Biochemist: What is the target, and where does the binder sit?

Structural biologist: It is a DUF4429 domain-containing protein from Streptomyces. The binder, a nanobody, is modelled against a helix rich in acidic residues and a neighbouring strand. All structures and binding outcomes here are predicted rather than measured.

Biochemist: The target sequence is: MDIQVKGVLGTISYDGEWVTITKAPVGPKPAPVRIRAADITGTRFKAGSLLMHGYVQFVLPGSLAAGEKSGLTHGGRPPYEDPHSLSIPRKSNDAAEKLIAAVEQARS

The starting nanobody is: EVQLLESGGGEVQPGGSLRLSCAASGFTFSYYYMSWYRQAPGKQREWVSVIFDTGNTFYAESVKGRFTISRDNAKNTLYLQMSSLRAEDTAVYYCAKGDYDYDSPGYYWGQGTLVTVKP

Structure prediction before any mutation:
């Protein structure tokens, strides 16, 4: 089952085994990032609201060196450059939740 | 300090029902998605269900249609209503707090409550 999440300047998709994060910034586009659900050790989620975008972030072994859990200015919101996360608008909350639940089931 | 305290476990016959509760304290309960997991003796921990702060719910296929997750944000309490219980539902059930901001980093787990489905 494919699940697609439209984010802010990017997308997240899940095909039943792989999470794919594709960023579409202004300027050079990075290669899509693929994360096997079985390798995910945690998921951070904040629902988008009318006032602020939310986000989805996947935590991997070894990626903890990126240090984002202690946040500096937004209480741990990942920066756009974090390859394992994406900001989401409120209208994408349902898709993000569906994707997170599927990933949680796959990695347990 | 984050605290999660499960209760409501016990012995029940096949086909029976139980309602599990998880009392939460030490964080703003309504901000976080909450989950139930279970672990049978000698097996790996298994995801059971999740409820998001938006109210949306999702279930493992093995419990769909039989279990209902819910929350009461005014009481800082997470629930799992279990019906049509089967022998394979025998496990220690854990509630877990989702992770999001630096104020409450990481996953937190309760001590668990034992559900035993006896013949």
């Amino acid at each position: 089952m494919d699940i697609q999440v439209k984010g802010v300047l990017g997308t997240i998709s899940y095909d039943g085994e792989w999470v794919t994060i594709t960023k579409a910034p202004v300027g050079p586009k990075p290669a899509p990032v693929r994360i096997r659900a079985a390798d995910i050790t945690g998921t951070r989620f904040k629902a988008g609201s009318l006032l602020m975008h939310g986000y989805v972030q996947f935590v991997l072994p070894g990626s903890l060196a990126a240090g984002e859990k202690s946040g500096l200015t937004h209480g741990g919101r990942p920066p756009y450059e974090d390859p394992h996360s994406l900001s989401i608008p409120r209208k994408s909350n349902d898709a993000a939740e569906k994707l997170i639940a599927a990933v949680e089931q796959a990695r347990s | 300090e984050v605290q999660l305290l499960e209760s409501g476990g016990g012995e029940v016959q096949p086909g029976g029902s139980l309602r599990l509760s998880c009392a939460a304290s030490g964080f703003t309960f309504s901000y976080y998605y909450m989950s139930w997991y279970r672990q049978a003796p000698g097996k790996q921990r298994e995801w059971v269900s999740v409820i998001f702060d938006t109210g949306n719910t999702f279930y493992a296929e093995s419990v769909k249609g039989r279990f209902t997750i819910s929350r009461d944000n005014a009481k800082n309490t997470l629930y799992l209503q279990m019906s049509s219980l089967r022998a394979e539902d025998t496990a220690v059930y854990y509630c877990a707090k989702g992770d999001y901001d630096y104020d409450s980093p990481g996953y937190y787990w309760g001590q668990g409550t034992l559900v035993t489905v006896k013949p």

Numbering runs sequentially along each chain, and residues are the nanobody's unless we say target. What happens with Y100E and Y107S, both in CDR3?

Structural biologist: Y100 grazes target R44, and Y107 has no steady partner. The pair is expected to reduce affinity greatly. No reliable pose emerges, and those sparse contacts don't explain why.

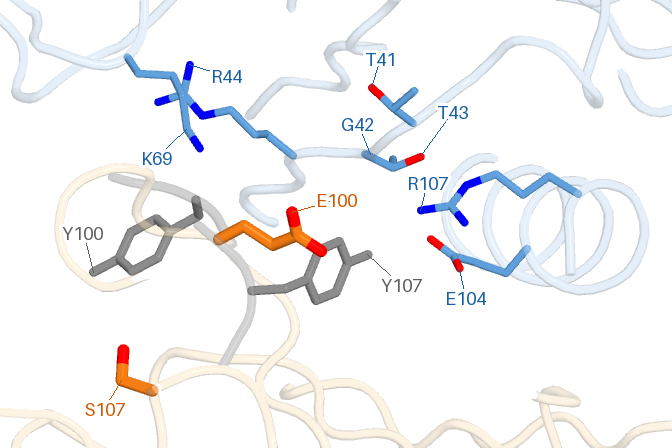
Y100E and Y107S near target R44 and E104, with old side chains gray, new ones orange and target residues blue. The close-ups each come from a single predicted structure, whose polar contacts are dashed; the discussion ignores those that don't recur across predictions.

Biochemist: And Y107D alone?

Structural biologist: Replacing that unengaged tyrosine is expected to enhance affinity, so D107 is carried forward. It makes no steady contact either, leaving the gain unexplained.

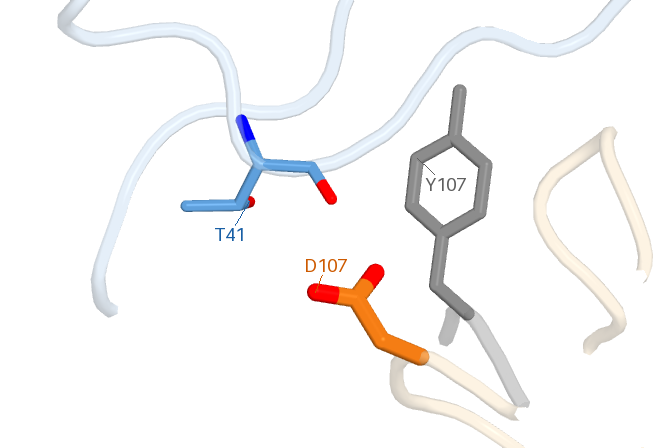
Y107D with target T41.

Biochemist: What about G98N in CDR3?

Structural biologist: G98 has no lasting contact with the target, yet the substitution is expected to reduce affinity sharply. The complex becomes uncertain; perhaps this design accommodates a side chain there poorly.

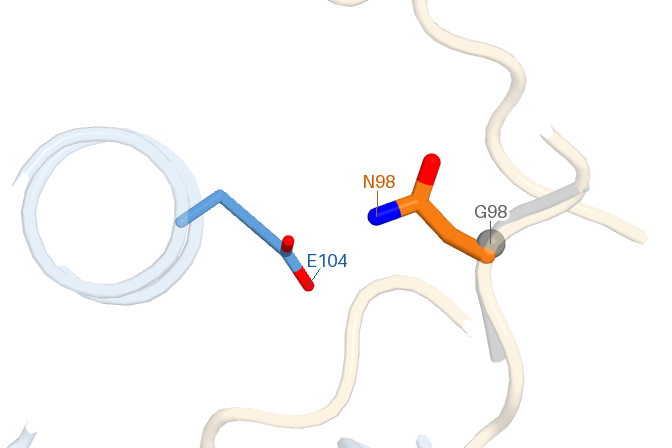
G98N near target E104.

Biochemist: Suppose G98N comes with T54S in CDR2?

Structural biologist: T54 hydrogen-bonds to and rests against target E97, while G98 has no partner. Together they are expected to enhance affinity, giving the best design so far. S54 keeps the hydrogen bond, and N98 meets target E104. Y100 and Y102 reach target G42 and G75 respectively, and D107 forms a salt bridge with target R107, though Y37, W47 and D99 lose hydrogen bonds. Only T54S separates this from the previous round, so the smaller serine may allow a fit that suits N98.

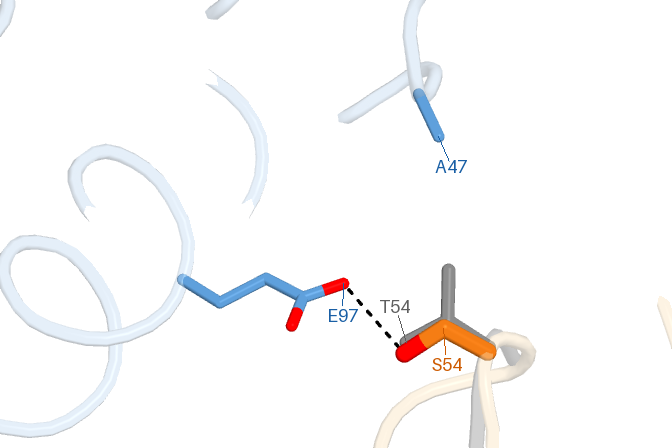
T54S with target A47 and E97.

Biochemist: From there, F58W and N98Y?

Structural biologist: F58, in CDR2, lies against target E97, K98 and A101, and N98 against target E104. This round is expected to reduce affinity greatly. No convincing pose remains, possibly because the larger rings crowd the helix.

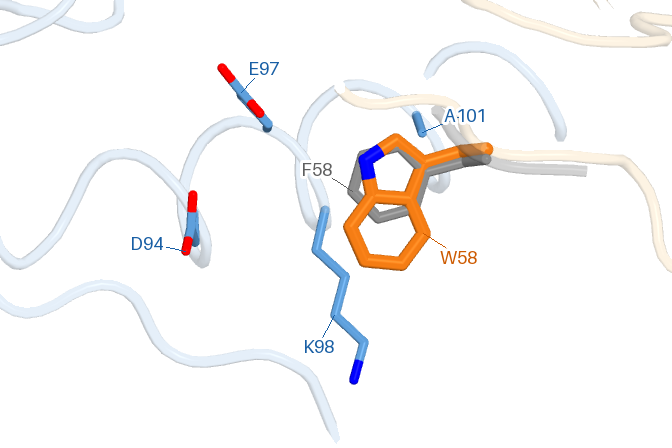
F58W with target D94, E97, K98 and A101.

Biochemist: How do F52K and Y100F fare?

Structural biologist: F52, in CDR2, covers target F45, E97 and I100. Y100 contacts target G42, R44 and V59, and its backbone hydrogen-bonds to that of target T43. The combination is expected to reduce affinity severely, with no dependable pose. I suspect lysine's charge in a greasy patch, though Y100F also removes a hydroxyl.

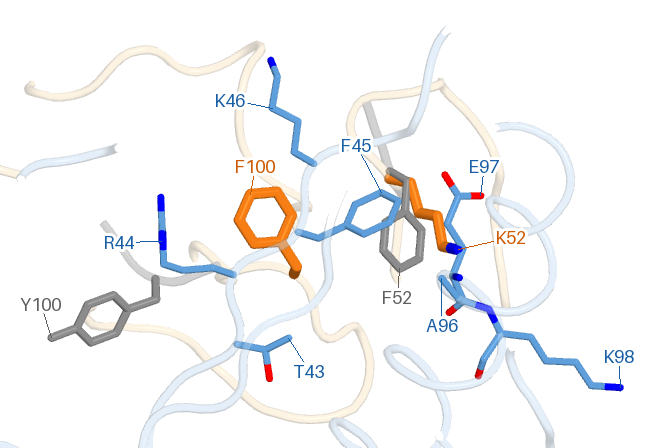
F52K and Y100F near target T43, R44, F45 and E97.

Biochemist: And N98K with Y100G?

Structural biologist: N98 touches target E104, and Y100 lies along the strand. Changing both is expected to reduce affinity. K98 still meets target E104 but sits near the like charge of target R107, while G100 only brushes target T43 and R44. Y33 and Y102 also lose packing. Repulsion and the missing ring could both contribute.

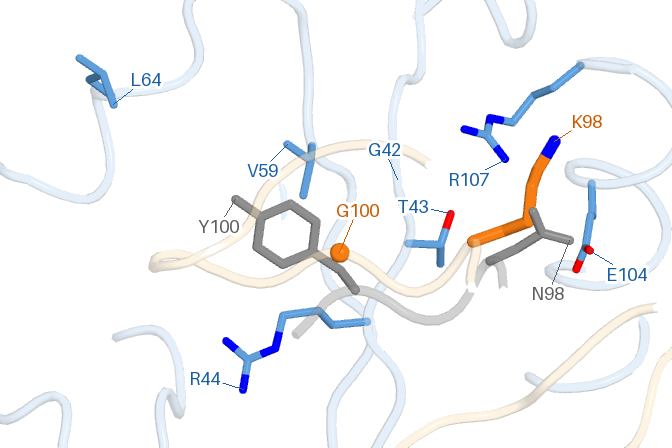
N98K and Y100G with target T43, R44, E104 and R107.

Biochemist: What of N98Y with D99E?

Structural biologist: N98 sits against target E104, while D99 skims target T43, R44 and F45. These substitutions are expected to reduce affinity markedly, and the nanobody has no clear placement. Both variants with Y98 fare badly, suggesting crowding, but neither isolates it.

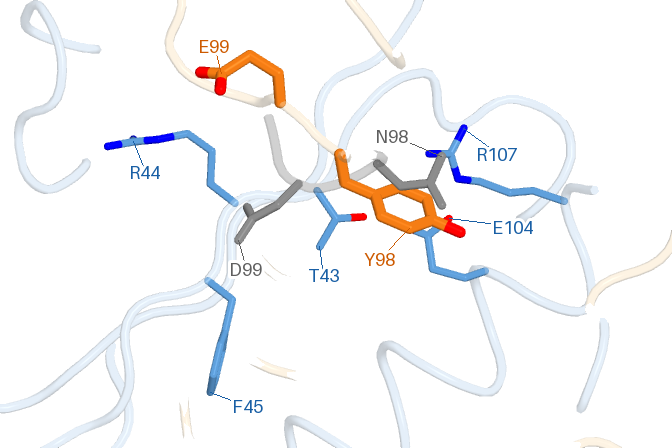
N98Y and D99E near target R44, F45 and E104.

Biochemist: F58M and Y100H?

Structural biologist: F58 rests on the target helix and Y100 on its strand. Replacing both is expected to reduce affinity greatly. Without a trustworthy pose, I can only infer that flexible methionine or the smaller, more polar histidine replaces a broad ring poorly.

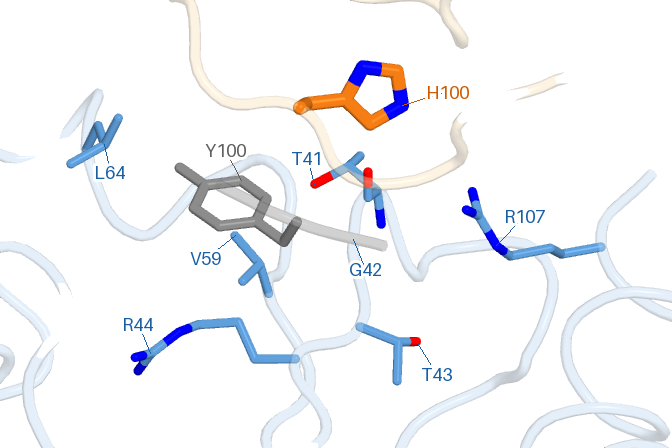
Y100H near target G42, R44 and V59.

Biochemist: How about S54N with D107S?

Structural biologist: S54 hydrogen-bonds to target E97, and D107 pairs with target R107. The changes are expected to reduce affinity steeply, leaving the pose unresolved. Serine cannot keep the salt bridge, and asparagine may be too bulky at 54.

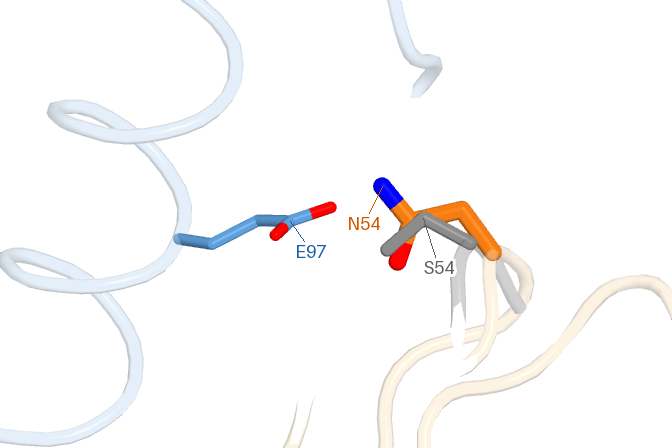
S54N beside target E97.

Biochemist: What does N56E do in CDR2?

Structural biologist: N56 hydrogen-bonds to target D94 and E97. This single substitution is expected to reduce affinity greatly. No reliable complex forms in the model, probably because a hydrogen-bond donor becomes a negative charge facing two carboxylates.

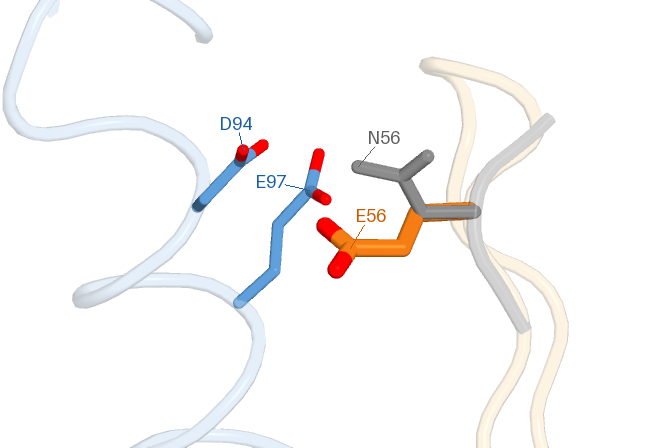
N56E beside target D94 and E97.

Biochemist: And S54N with Y100E?

Structural biologist: S54 bonds to target E97, while Y100 covers target G42, R44 and V59. Jointly they are expected to reduce affinity sharply, with no settled pose. Losing the ring is a plausible cause, but S54N also appears in another poor variant.

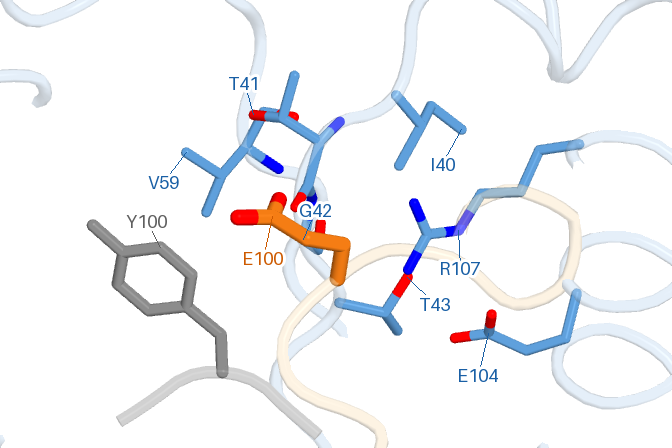
Y100E near target G42, T43 and V59.

Biochemist: What about F58K and D99H?

Structural biologist: F58 leans on target E97, K98 and A101; D99 hardly reaches the strand. This pairing is expected to reduce affinity heavily, and its placement is uncertain. Lysine would give up aromatic packing and might repel target K98, though histidine could share the blame.

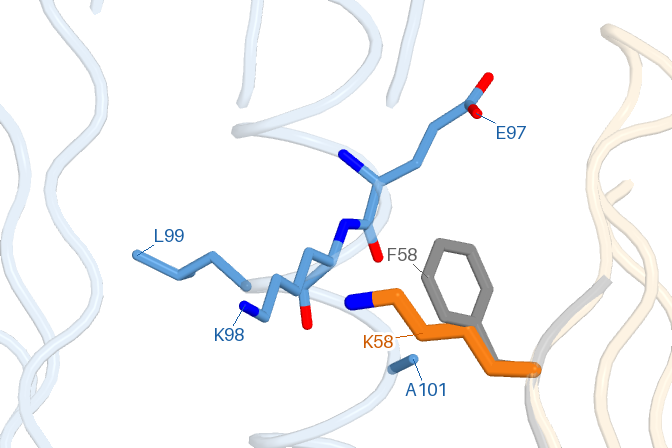
F58K near target E97, K98 and A101.

Biochemist: And F58Y with Y102R?

Structural biologist: F58 has those same helix contacts. Y102, in CDR3, touches target R44 and G75 and hydrogen-bonds to target Q57. The pair is expected to enhance affinity and joins the best design so far. Y58 preserves the helix packing. R102 lies along a target loop, hydrogen-bonding to the backbone of target A65, E68 and G75, while D101 gains contact with target H74. Arginine's several donors suit backbone carbonyls, which may outweigh its closeness to the positive target R44, but neither substitution is isolated.

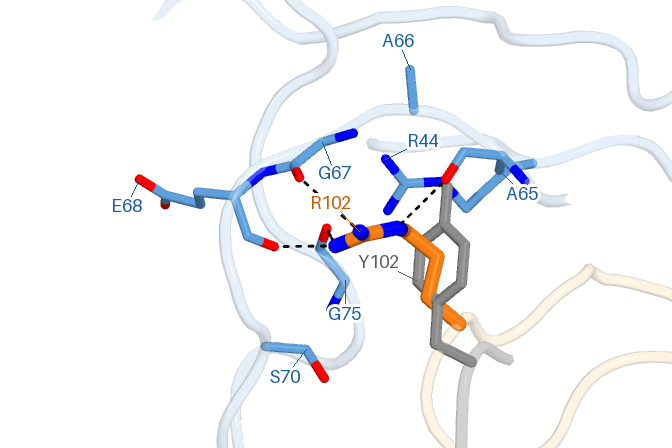
Y102R with target R44, A65, E68 and G75.

Biochemist: What happens with D103P in CDR3?

Structural biologist: D103 hydrogen-bonds to target S70. Proline there is expected to reduce affinity. It merely grazes target R44 and E68, and the pose shifts, adding framework contacts while Y32 and Y33 lose some of theirs. The missing bond and a stiffer backbone are likely reasons.

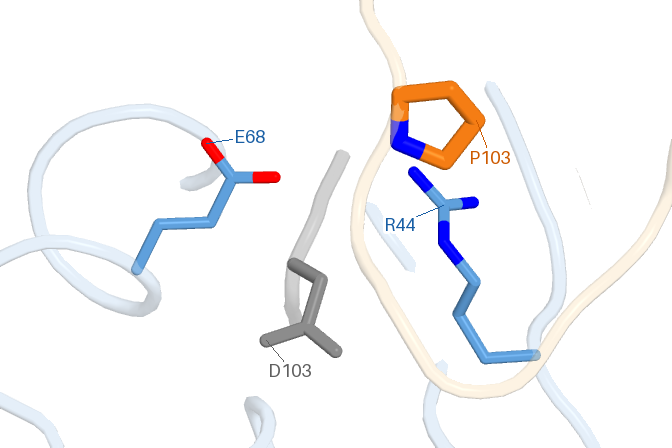
D103P with target R44 and E68.

Biochemist: And D99Y?

Structural biologist: In the best design so far, D99 hydrogen-bonds to the backbone of target F45. The substitution is expected to reduce affinity greatly. Y99 only brushes target R44, and Y32, Y33 and V50 lose packing, although Y37 and W47 gain hydrogen bonds. A short acceptor seems to fit this strand better than a large ring.

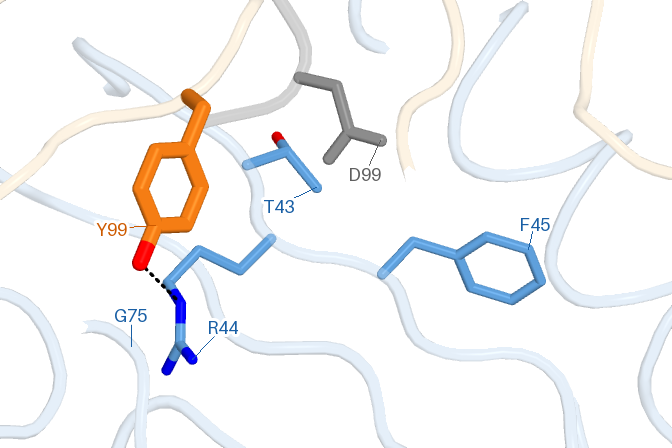
D99Y with target T43, R44 and F45.

Biochemist: How does Y100D fare?

Structural biologist: Y100 now contacts target G42, R44, V59 and A65, besides its backbone bond to target T43. Aspartate is expected to reduce affinity severely. The pose moves, and D100 touches target G75 instead, suggesting that the ring helps hold CDR3 against the strand.

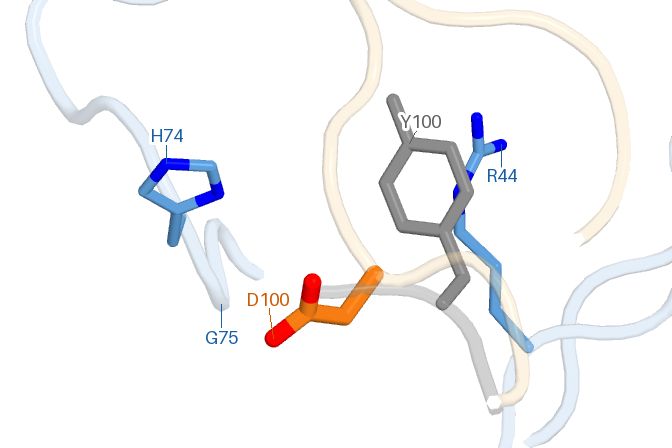
Y100D with target R44, H74 and G75.

Biochemist: And F52K by itself?

Structural biologist: F52 nestles against target F45, E97 and I100. Even alone, lysine is expected to reduce affinity greatly, with no credible pose. Pairing with target E97 apparently cannot make up for lost hydrophobic packing. F52K could therefore account for the earlier result with Y100F, whose own effect stays unknown.

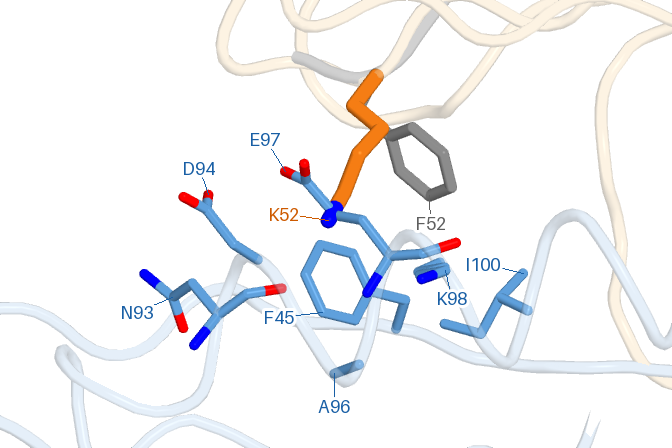
F52K near target F45, E97 and I100.

Biochemist: Which design is best overall?

Structural biologist: The one carrying T54S, F58Y, G98N, Y102R and Y107D, a set expected to enhance affinity greatly over the start, with a confidently predicted interface.

Its sequence is: EVQLLESGGGEVQPGGSLRLSCAASGFTFSYYYMSWYRQAPGKQREWVSVIFDSGNTYYAESVKGRFTISRDNAKNTLYLQMSSLRAEDTAVYYCAKNDYDRDSPGDYWGQGTLVTVKP

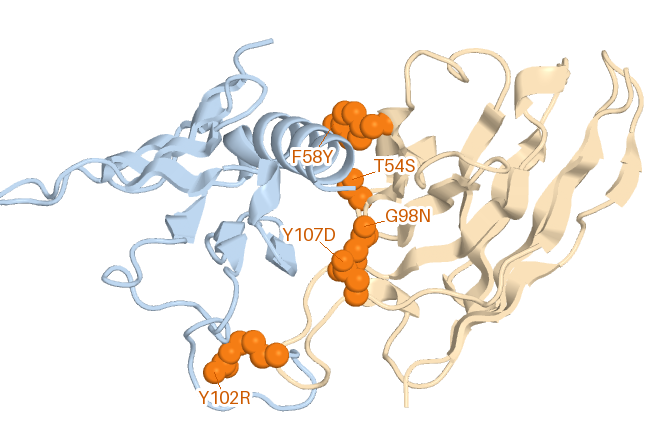
The final complex, with the target pale blue, the binder pale orange and side chains that differ from the start as orange spheres.

Biochemist: So what does this target want from a binder?

Structural biologist: The predictions favor aromatic packing: Y33 and F52 over target F45 and I100, phenylalanine or tyrosine at 58 along the helix, and Y100 on the strand. Around the acidic target D94 and E97, they favor the small, neutral hydrogen-bond donors S54 and N56.

In CDR3, the preferred design has N98 against target E104, though that is favorable only alongside S54. D99 bonds to the strand's backbone, R102 to the loop's backbone and D103 to target S70, while D107 pairs with target R107.

The clearest things to avoid are lysine at 52, an acid at 56 or 100, tyrosine at 99 and proline at 103. Paired substitutions also caution, less conclusively, against asparagine at 54, large residues at 98, and tryptophan, methionine or lysine at 58.